Q: What surface of the target, a DUF1492 domain-containing protein from Absicoccus, does this 72-residue minibinder cover?
Target: MDAKEYLRGIRKISYQIKEKREEIATLQAQIEGGSIGFESDGTQSGHTDTERNAHMIMDLTALKDELDHQSDMLILAMEKAIRLIAQMDDPLSQSILRLRYVRFESWESISTDLNYSVRHVHRLHAIALGEFQRILDKM
Starting binder: MKTEGEKVIEEMEIGLRLVKEVDNPEFLELIARRGSKLMKKALKNPENYSDEELERMRKILSEILRIVKEKQ

A: Mostly a helical face, where the target's hydrophobic Leu74, Ile75, Leu76, Met78 and Ile82 lie beside its acidic Asp68, Asp72 and Glu79. The binder's first two helices cover it. All structures here are predicted, and every verdict on binding reflects a model's assessment of the interface, not a measurement.

Q: What does the binder substitution Ile14Val do in helix 1?

A: It is computed to be about neutral. Valine keeps isoleucine's contacts with target Leu76 and Glu79, so the extra carbon seems dispensable. The starting design remains the baseline, the best so far.

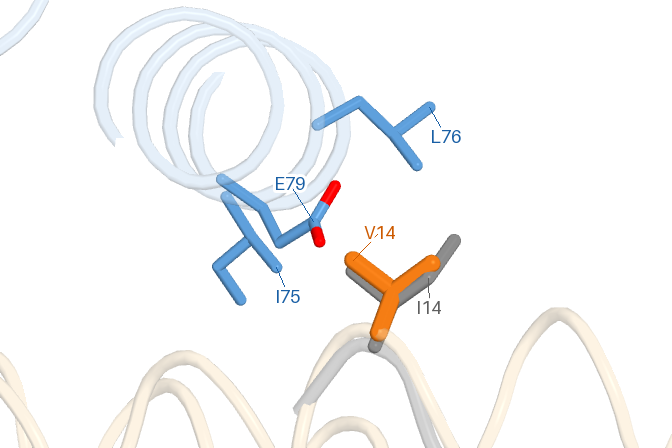
Ile14Val beside target Ile75, Leu76 and Glu79, with the old side chain gray, the new one orange and target residues blue. Each close-up shows one of several predicted models, with close polar atoms joined by dashes; the text follows the consensus of the predictions, so the two can differ.

Q: And Glu29Ala/Arg34Gly/Lys37Ala, in helix 2?

A: This trial underperforms badly in silico, and the binder cannot be placed reliably. The original residues form salt bridges with target Arg21, Asp72 and Asp68, respectively. Removing those charges is a plausible cause, and glycine may also loosen the helix, but the effects cannot be separated.

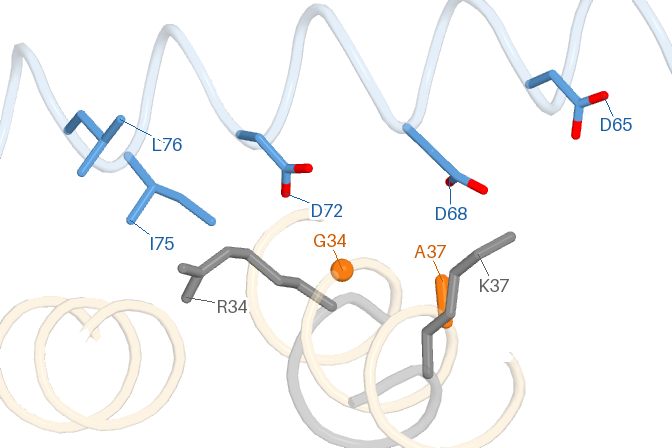
Arg34Gly/Lys37Ala with target Asp65, Asp68, Asp72, Ile75 and Leu76.

Q: What about Arg17Gln, in helix 1?

A: It is inferior by the score. Arginine forms a salt bridge with target Glu79, whereas neutral glutamine only grazes that residue and target Ile82.

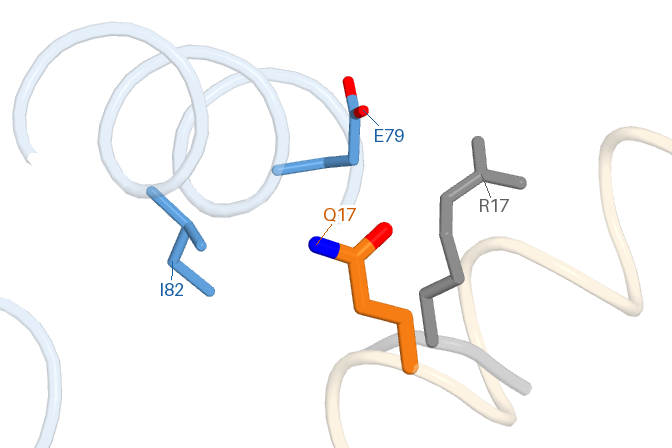
Arg17Gln with target Glu79 and Ile82.

Q: How does Arg17Met compare with the baseline?

A: It is also computed to be unfavorable. Methionine rests against target Glu79 and Ile82 but cannot pair with a charge. Both replacements lose the salt bridge, suggesting that packing does not substitute for it in this design.

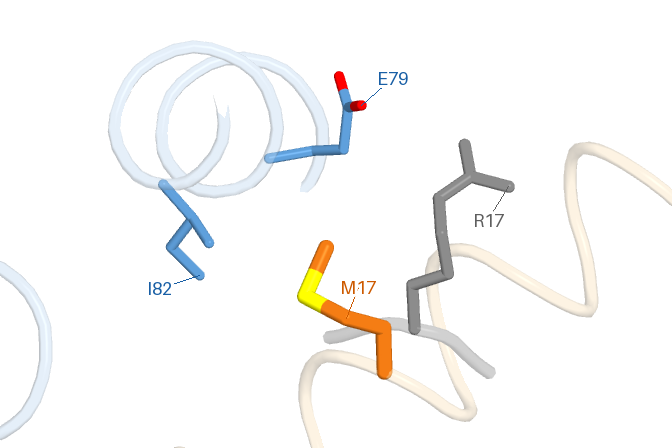
Arg17Met with target Glu79 and Ile82.

Q: What happens with Asn24Leu, in the loop after helix 1?

A: The score hardly moves. Asparagine brushes target Phe104 and leucine brushes target Arg103, so neither engages much. The baseline stands.

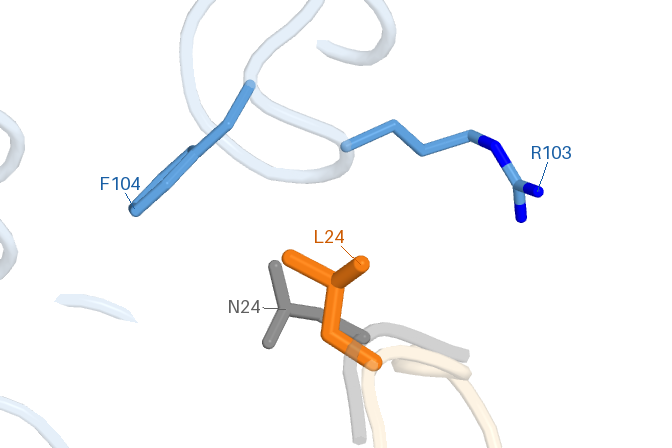
Asn24Leu with target Arg103 and Phe104.

Q: And Glu11Ile, in helix 1?

A: It outperforms in silico and becomes the baseline. Glutamate only skims target Leu76, while isoleucine sits against target Asp72, Ile75 and Leu76. It probably helps by covering hydrophobic surface and removing a negative charge near an acidic residue. The gain comes despite binder Arg33 losing its salt bridge with target Asp68.

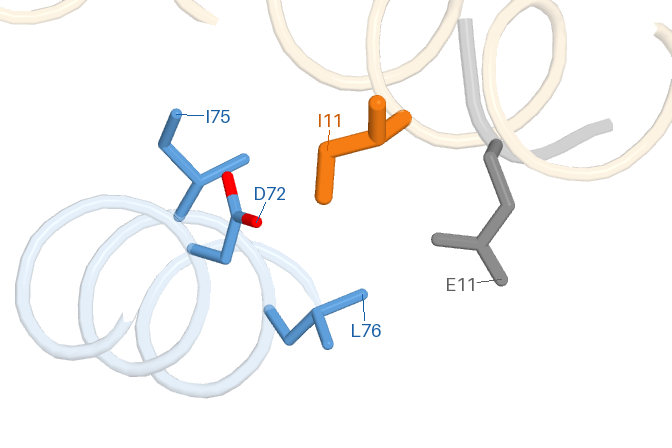
Glu11Ile with target Asp72, Ile75 and Leu76.

Q: How does Glu29Tyr fare in helix 2?

A: It underperforms in silico. Tyrosine lies against target Arg21 but gives up glutamate's salt bridge to it. Binder Arg33 regains its pairing with target Asp68, which apparently does not compensate.

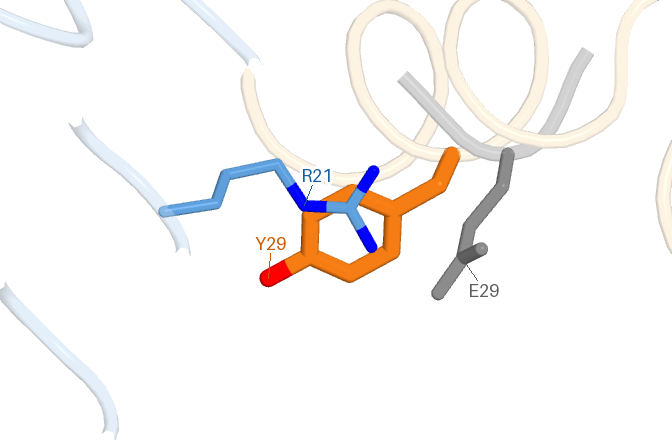
Glu29Tyr with target Arg21.

Q: What does Ile14Val do with Ile11 present?

A: Again it is about level by the score, and is not kept. Valine retains target Ile75 and Glu79 and adds Leu76, while binder Ile11 slips off target Ile75. The packing seems merely redistributed.

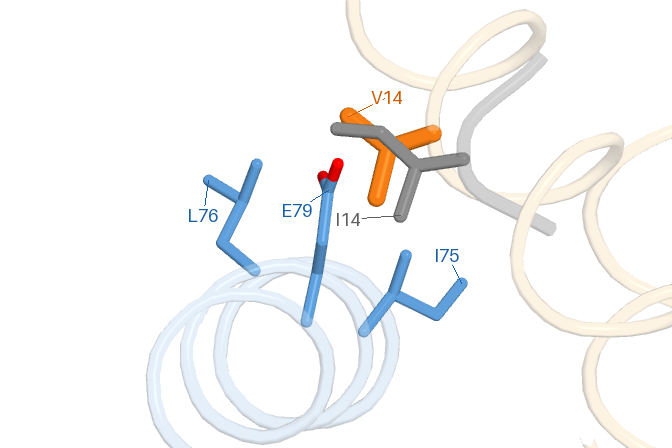
Ile14Val with target Ile75, Leu76 and Glu79.

Q: What about Leu18Pro/Phe27Tyr/Leu30Phe, across helices 1 and 2?

A: The combination is computed to be unfavorable. Proline trades target Ile75 for Ile82, tyrosine keeps target Leu74 and Met78, and phenylalanine adds target Leu74. Those contacts do not explain the decline. Proline may strain helix 1, but it is not tested alone.

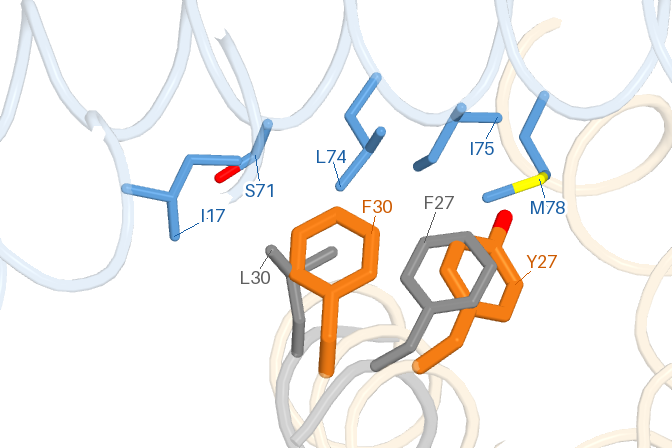
Leu30Phe/Phe27Tyr with target Ile17, Ser71, Leu74, Ile75 and Met78.

Q: And Phe27Ile, in helix 2?

A: It ties with the baseline in silico and is not adopted. Isoleucine keeps target Met78 and exchanges target Leu74 for Phe104, so an aromatic ring appears optional here.

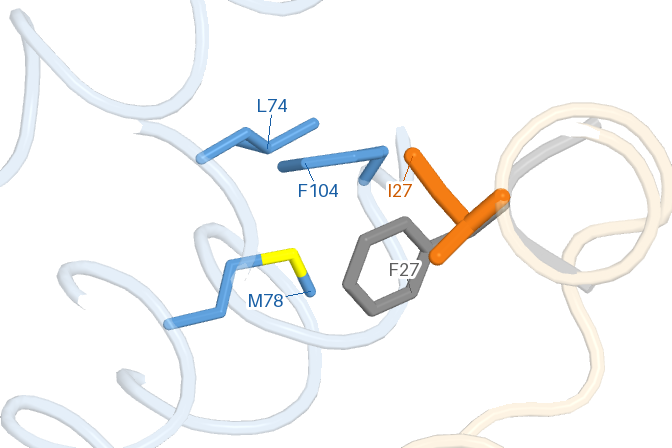
Phe27Ile with target Leu74, Met78 and Phe104.

Q: What does Glu21Gln do at the end of helix 1?

A: Its computed effect is negligible. Both side chains make only glancing contact with target Ile82, and removing the charge alone changes little.

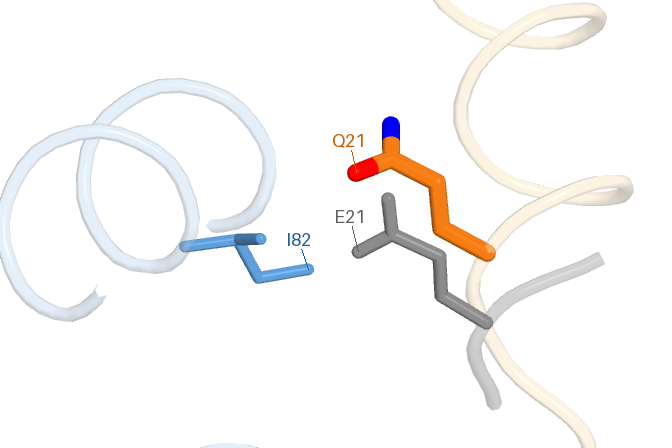
Glu21Gln with target Ile82.

Q: How about Glu21Asn/Asn24Leu/Arg34Met, spanning helix 1, the loop and helix 2?

A: It is far inferior by the score, with no dependable binding arrangement predicted. Positions 21 and 24 have only light contacts in the baseline, whereas Arg34 bridges target Asp68 and Asp72 and lies along target Ser71 and Ile75. Its loss is the likeliest cause, though this trial does not isolate it.

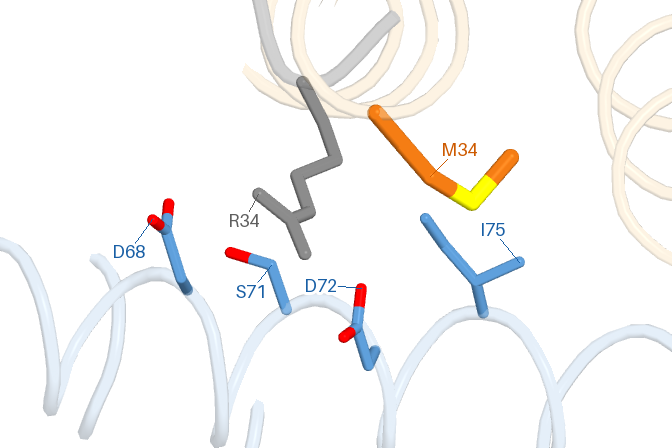
Arg34Met with target Asp68, Ser71, Asp72 and Ile75.

Q: And Met39Leu, in helix 2?

A: It makes no real difference in silico. Neither side chain has lasting contact with the target, and the baseline is unchanged.

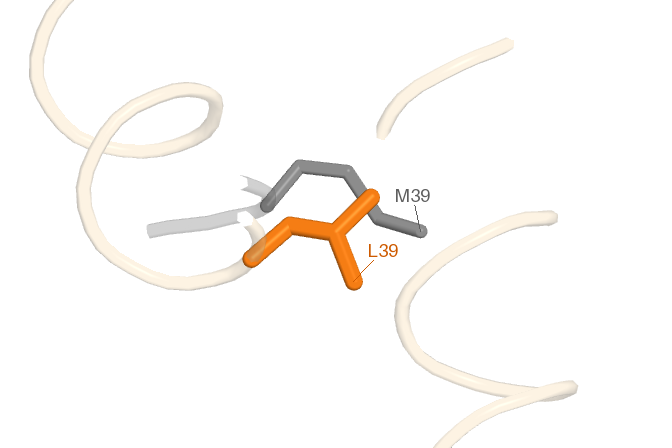
Met39Leu, with no target residue close enough to draw.

Q: What happens with Glu21Ala?

A: This is computed to be favorable and joins Ile11 in the baseline. Alanine loses the faint contact with target Ile82, but binder Asn24 now hydrogen-bonds to the backbone of target Val102 and meets target Arg103, and binder Phe27 reaches target Ile75. Since glutamine changes little, the small size may be what lets the neighboring loop settle. Binder Arg17 loses its salt bridge, so that pairing is not indispensable.

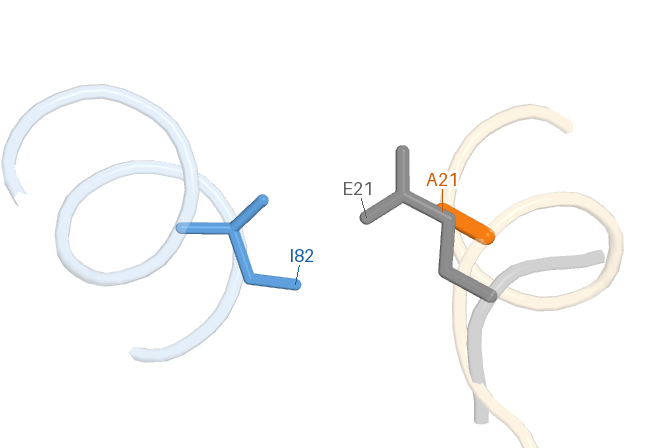
Glu21Ala with target Ile82.

Q: What about Ser36Lys/Lys41Glu in helix 2, together with Glu53Asp in helix 3?

A: The trio is computed to be strongly unfavorable. None of the original residues steadily contacts the target, but Glu41 brings a negative charge near target Asp68, and binder Asn24 loses its hydrogen bond. Repulsion may contribute, although no single substitution can be blamed.

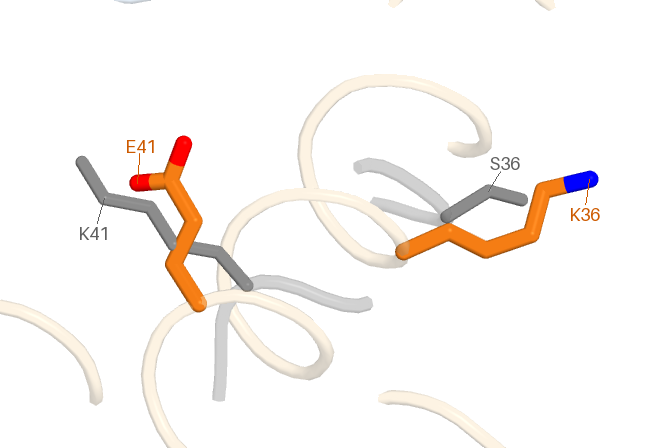
Lys41Glu/Ser36Lys, with no target residue close enough to draw.

Q: How does Ile14Met fare?

A: It underperforms by a wide margin in silico. Methionine keeps target Glu79 but shifts from target Ile75 to Leu76. Binder Ile11 loses both of those hydrophobic partners, and binder Asn24 loses its hydrogen bond. Unlike compact isoleucine or valine, the longer chain may displace its neighbors.

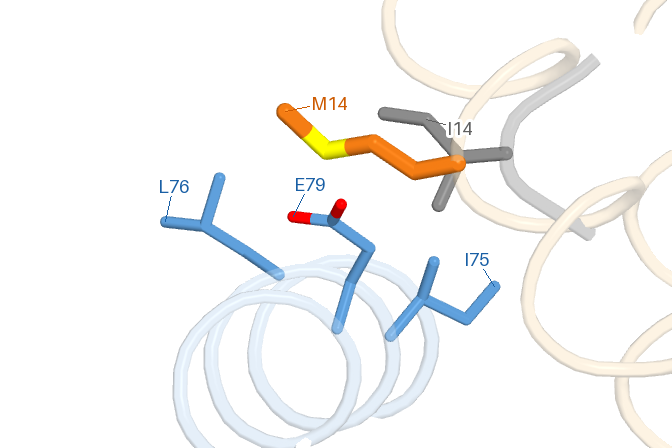
Ile14Met with target Ile75, Leu76 and Glu79.

Q: And Ile14Val/Phe27Ile/Ile31Val, across helices 1 and 2?

A: Together they are superior by the score, and all enter the baseline. Val14 adds target Leu76, Ile27 trades target Leu74 and Ile75 for Phe104, and Val31 keeps target Ile75. Binder Arg17 recovers its salt bridge, and binder Ala21 meets target Ile82. Smaller side chains may let the helices seat better. The first two substitutions are neutral on earlier baselines and the third is never tried alone, so the credit stays with the group.

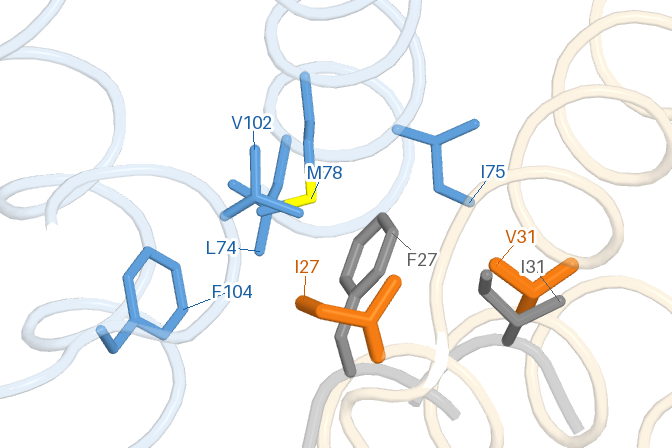
Phe27Ile/Ile31Val with target Leu74, Ile75, Met78, Val102 and Phe104.

Q: What does reversing one of them, Val14Ile, do?

A: The result is essentially even in silico, so valine stays. Both residues contact target Ile75, Leu76 and Glu79, and a new backbone hydrogen bond from binder Ala21 to target Arg98 brings no clear benefit. The preceding gain apparently does not depend on valine here.

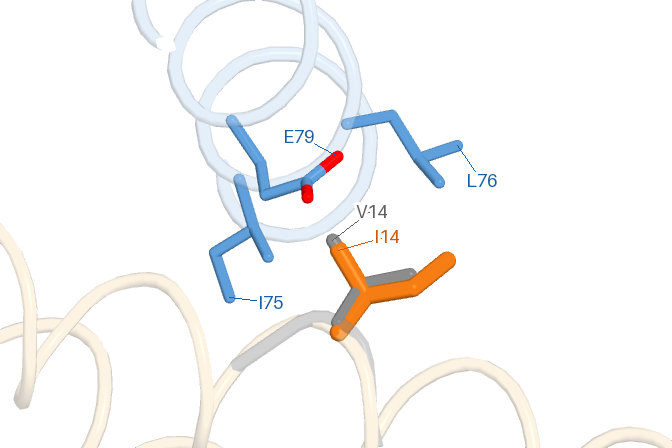
Val14Ile with target Ile75, Leu76 and Glu79.

Q: What about Val22Tyr, in the loop after helix 1?

A: By the score, it is much inferior. Tyrosine keeps valine's contact with target Val102, hydrogen-bonds to its backbone and reaches target Met78 and Ile82. However, binder Asn24 loses its own bond to that backbone, and binder Ala21 leaves target Ile82. The bulky ring may wedge the loop out of position.

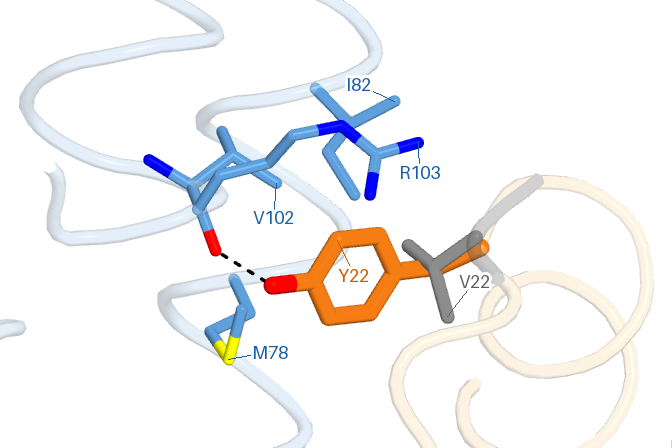
Val22Tyr with target Met78, Ile82, Val102 and Arg103.

Q: Which design is best overall?

A: The one carrying Glu11Ile/Ile14Val/Glu21Ala/Phe27Ile/Ile31Val. It far outperforms the start in silico, with a confidently predicted interface.
Final binder: MKTEGEKVIEIMEVGLRLVKAVDNPEILELVARRGSKLMKKALKNPENYSDEELERMRKILSEILRIVKEKQ

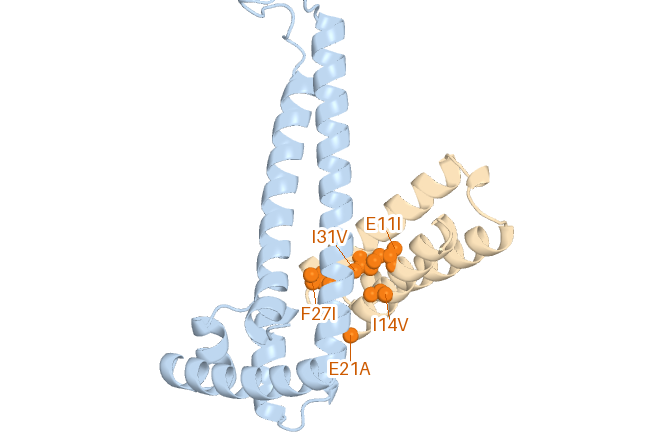
The final complex, with the target pale blue, the binder pale orange and side chains that differ from the start as orange spheres.

Q: What does this target want from a binder?

A: The predictions favor compact hydrophobic side chains over the target's Ile75, Leu76 and Met78: isoleucine at binder position 11, valine or isoleucine at 14, and Leu18, Ile27, Leu30 and Val31 alongside. They favor alanine at binder position 21 and valine at 22, with Asn24 hydrogen-bonding to the backbone of target Val102.

Around that patch, they favor complementary charges. Binder Arg34 and Lys37 meet the target's Asp68 and Asp72 pair, though their importance is inferred from combined substitutions. Binder Arg17 suits target Glu79, and glutamate is preferred to tyrosine at binder position 29, near target Arg21.

The predictions argue against methionine at binder position 14, tyrosine at 22 and, less certainly, proline in helix 1 or added negative charge near target Asp68. A larger side chain can make more contacts and still be computed to bind worse when its neighbors lose theirs.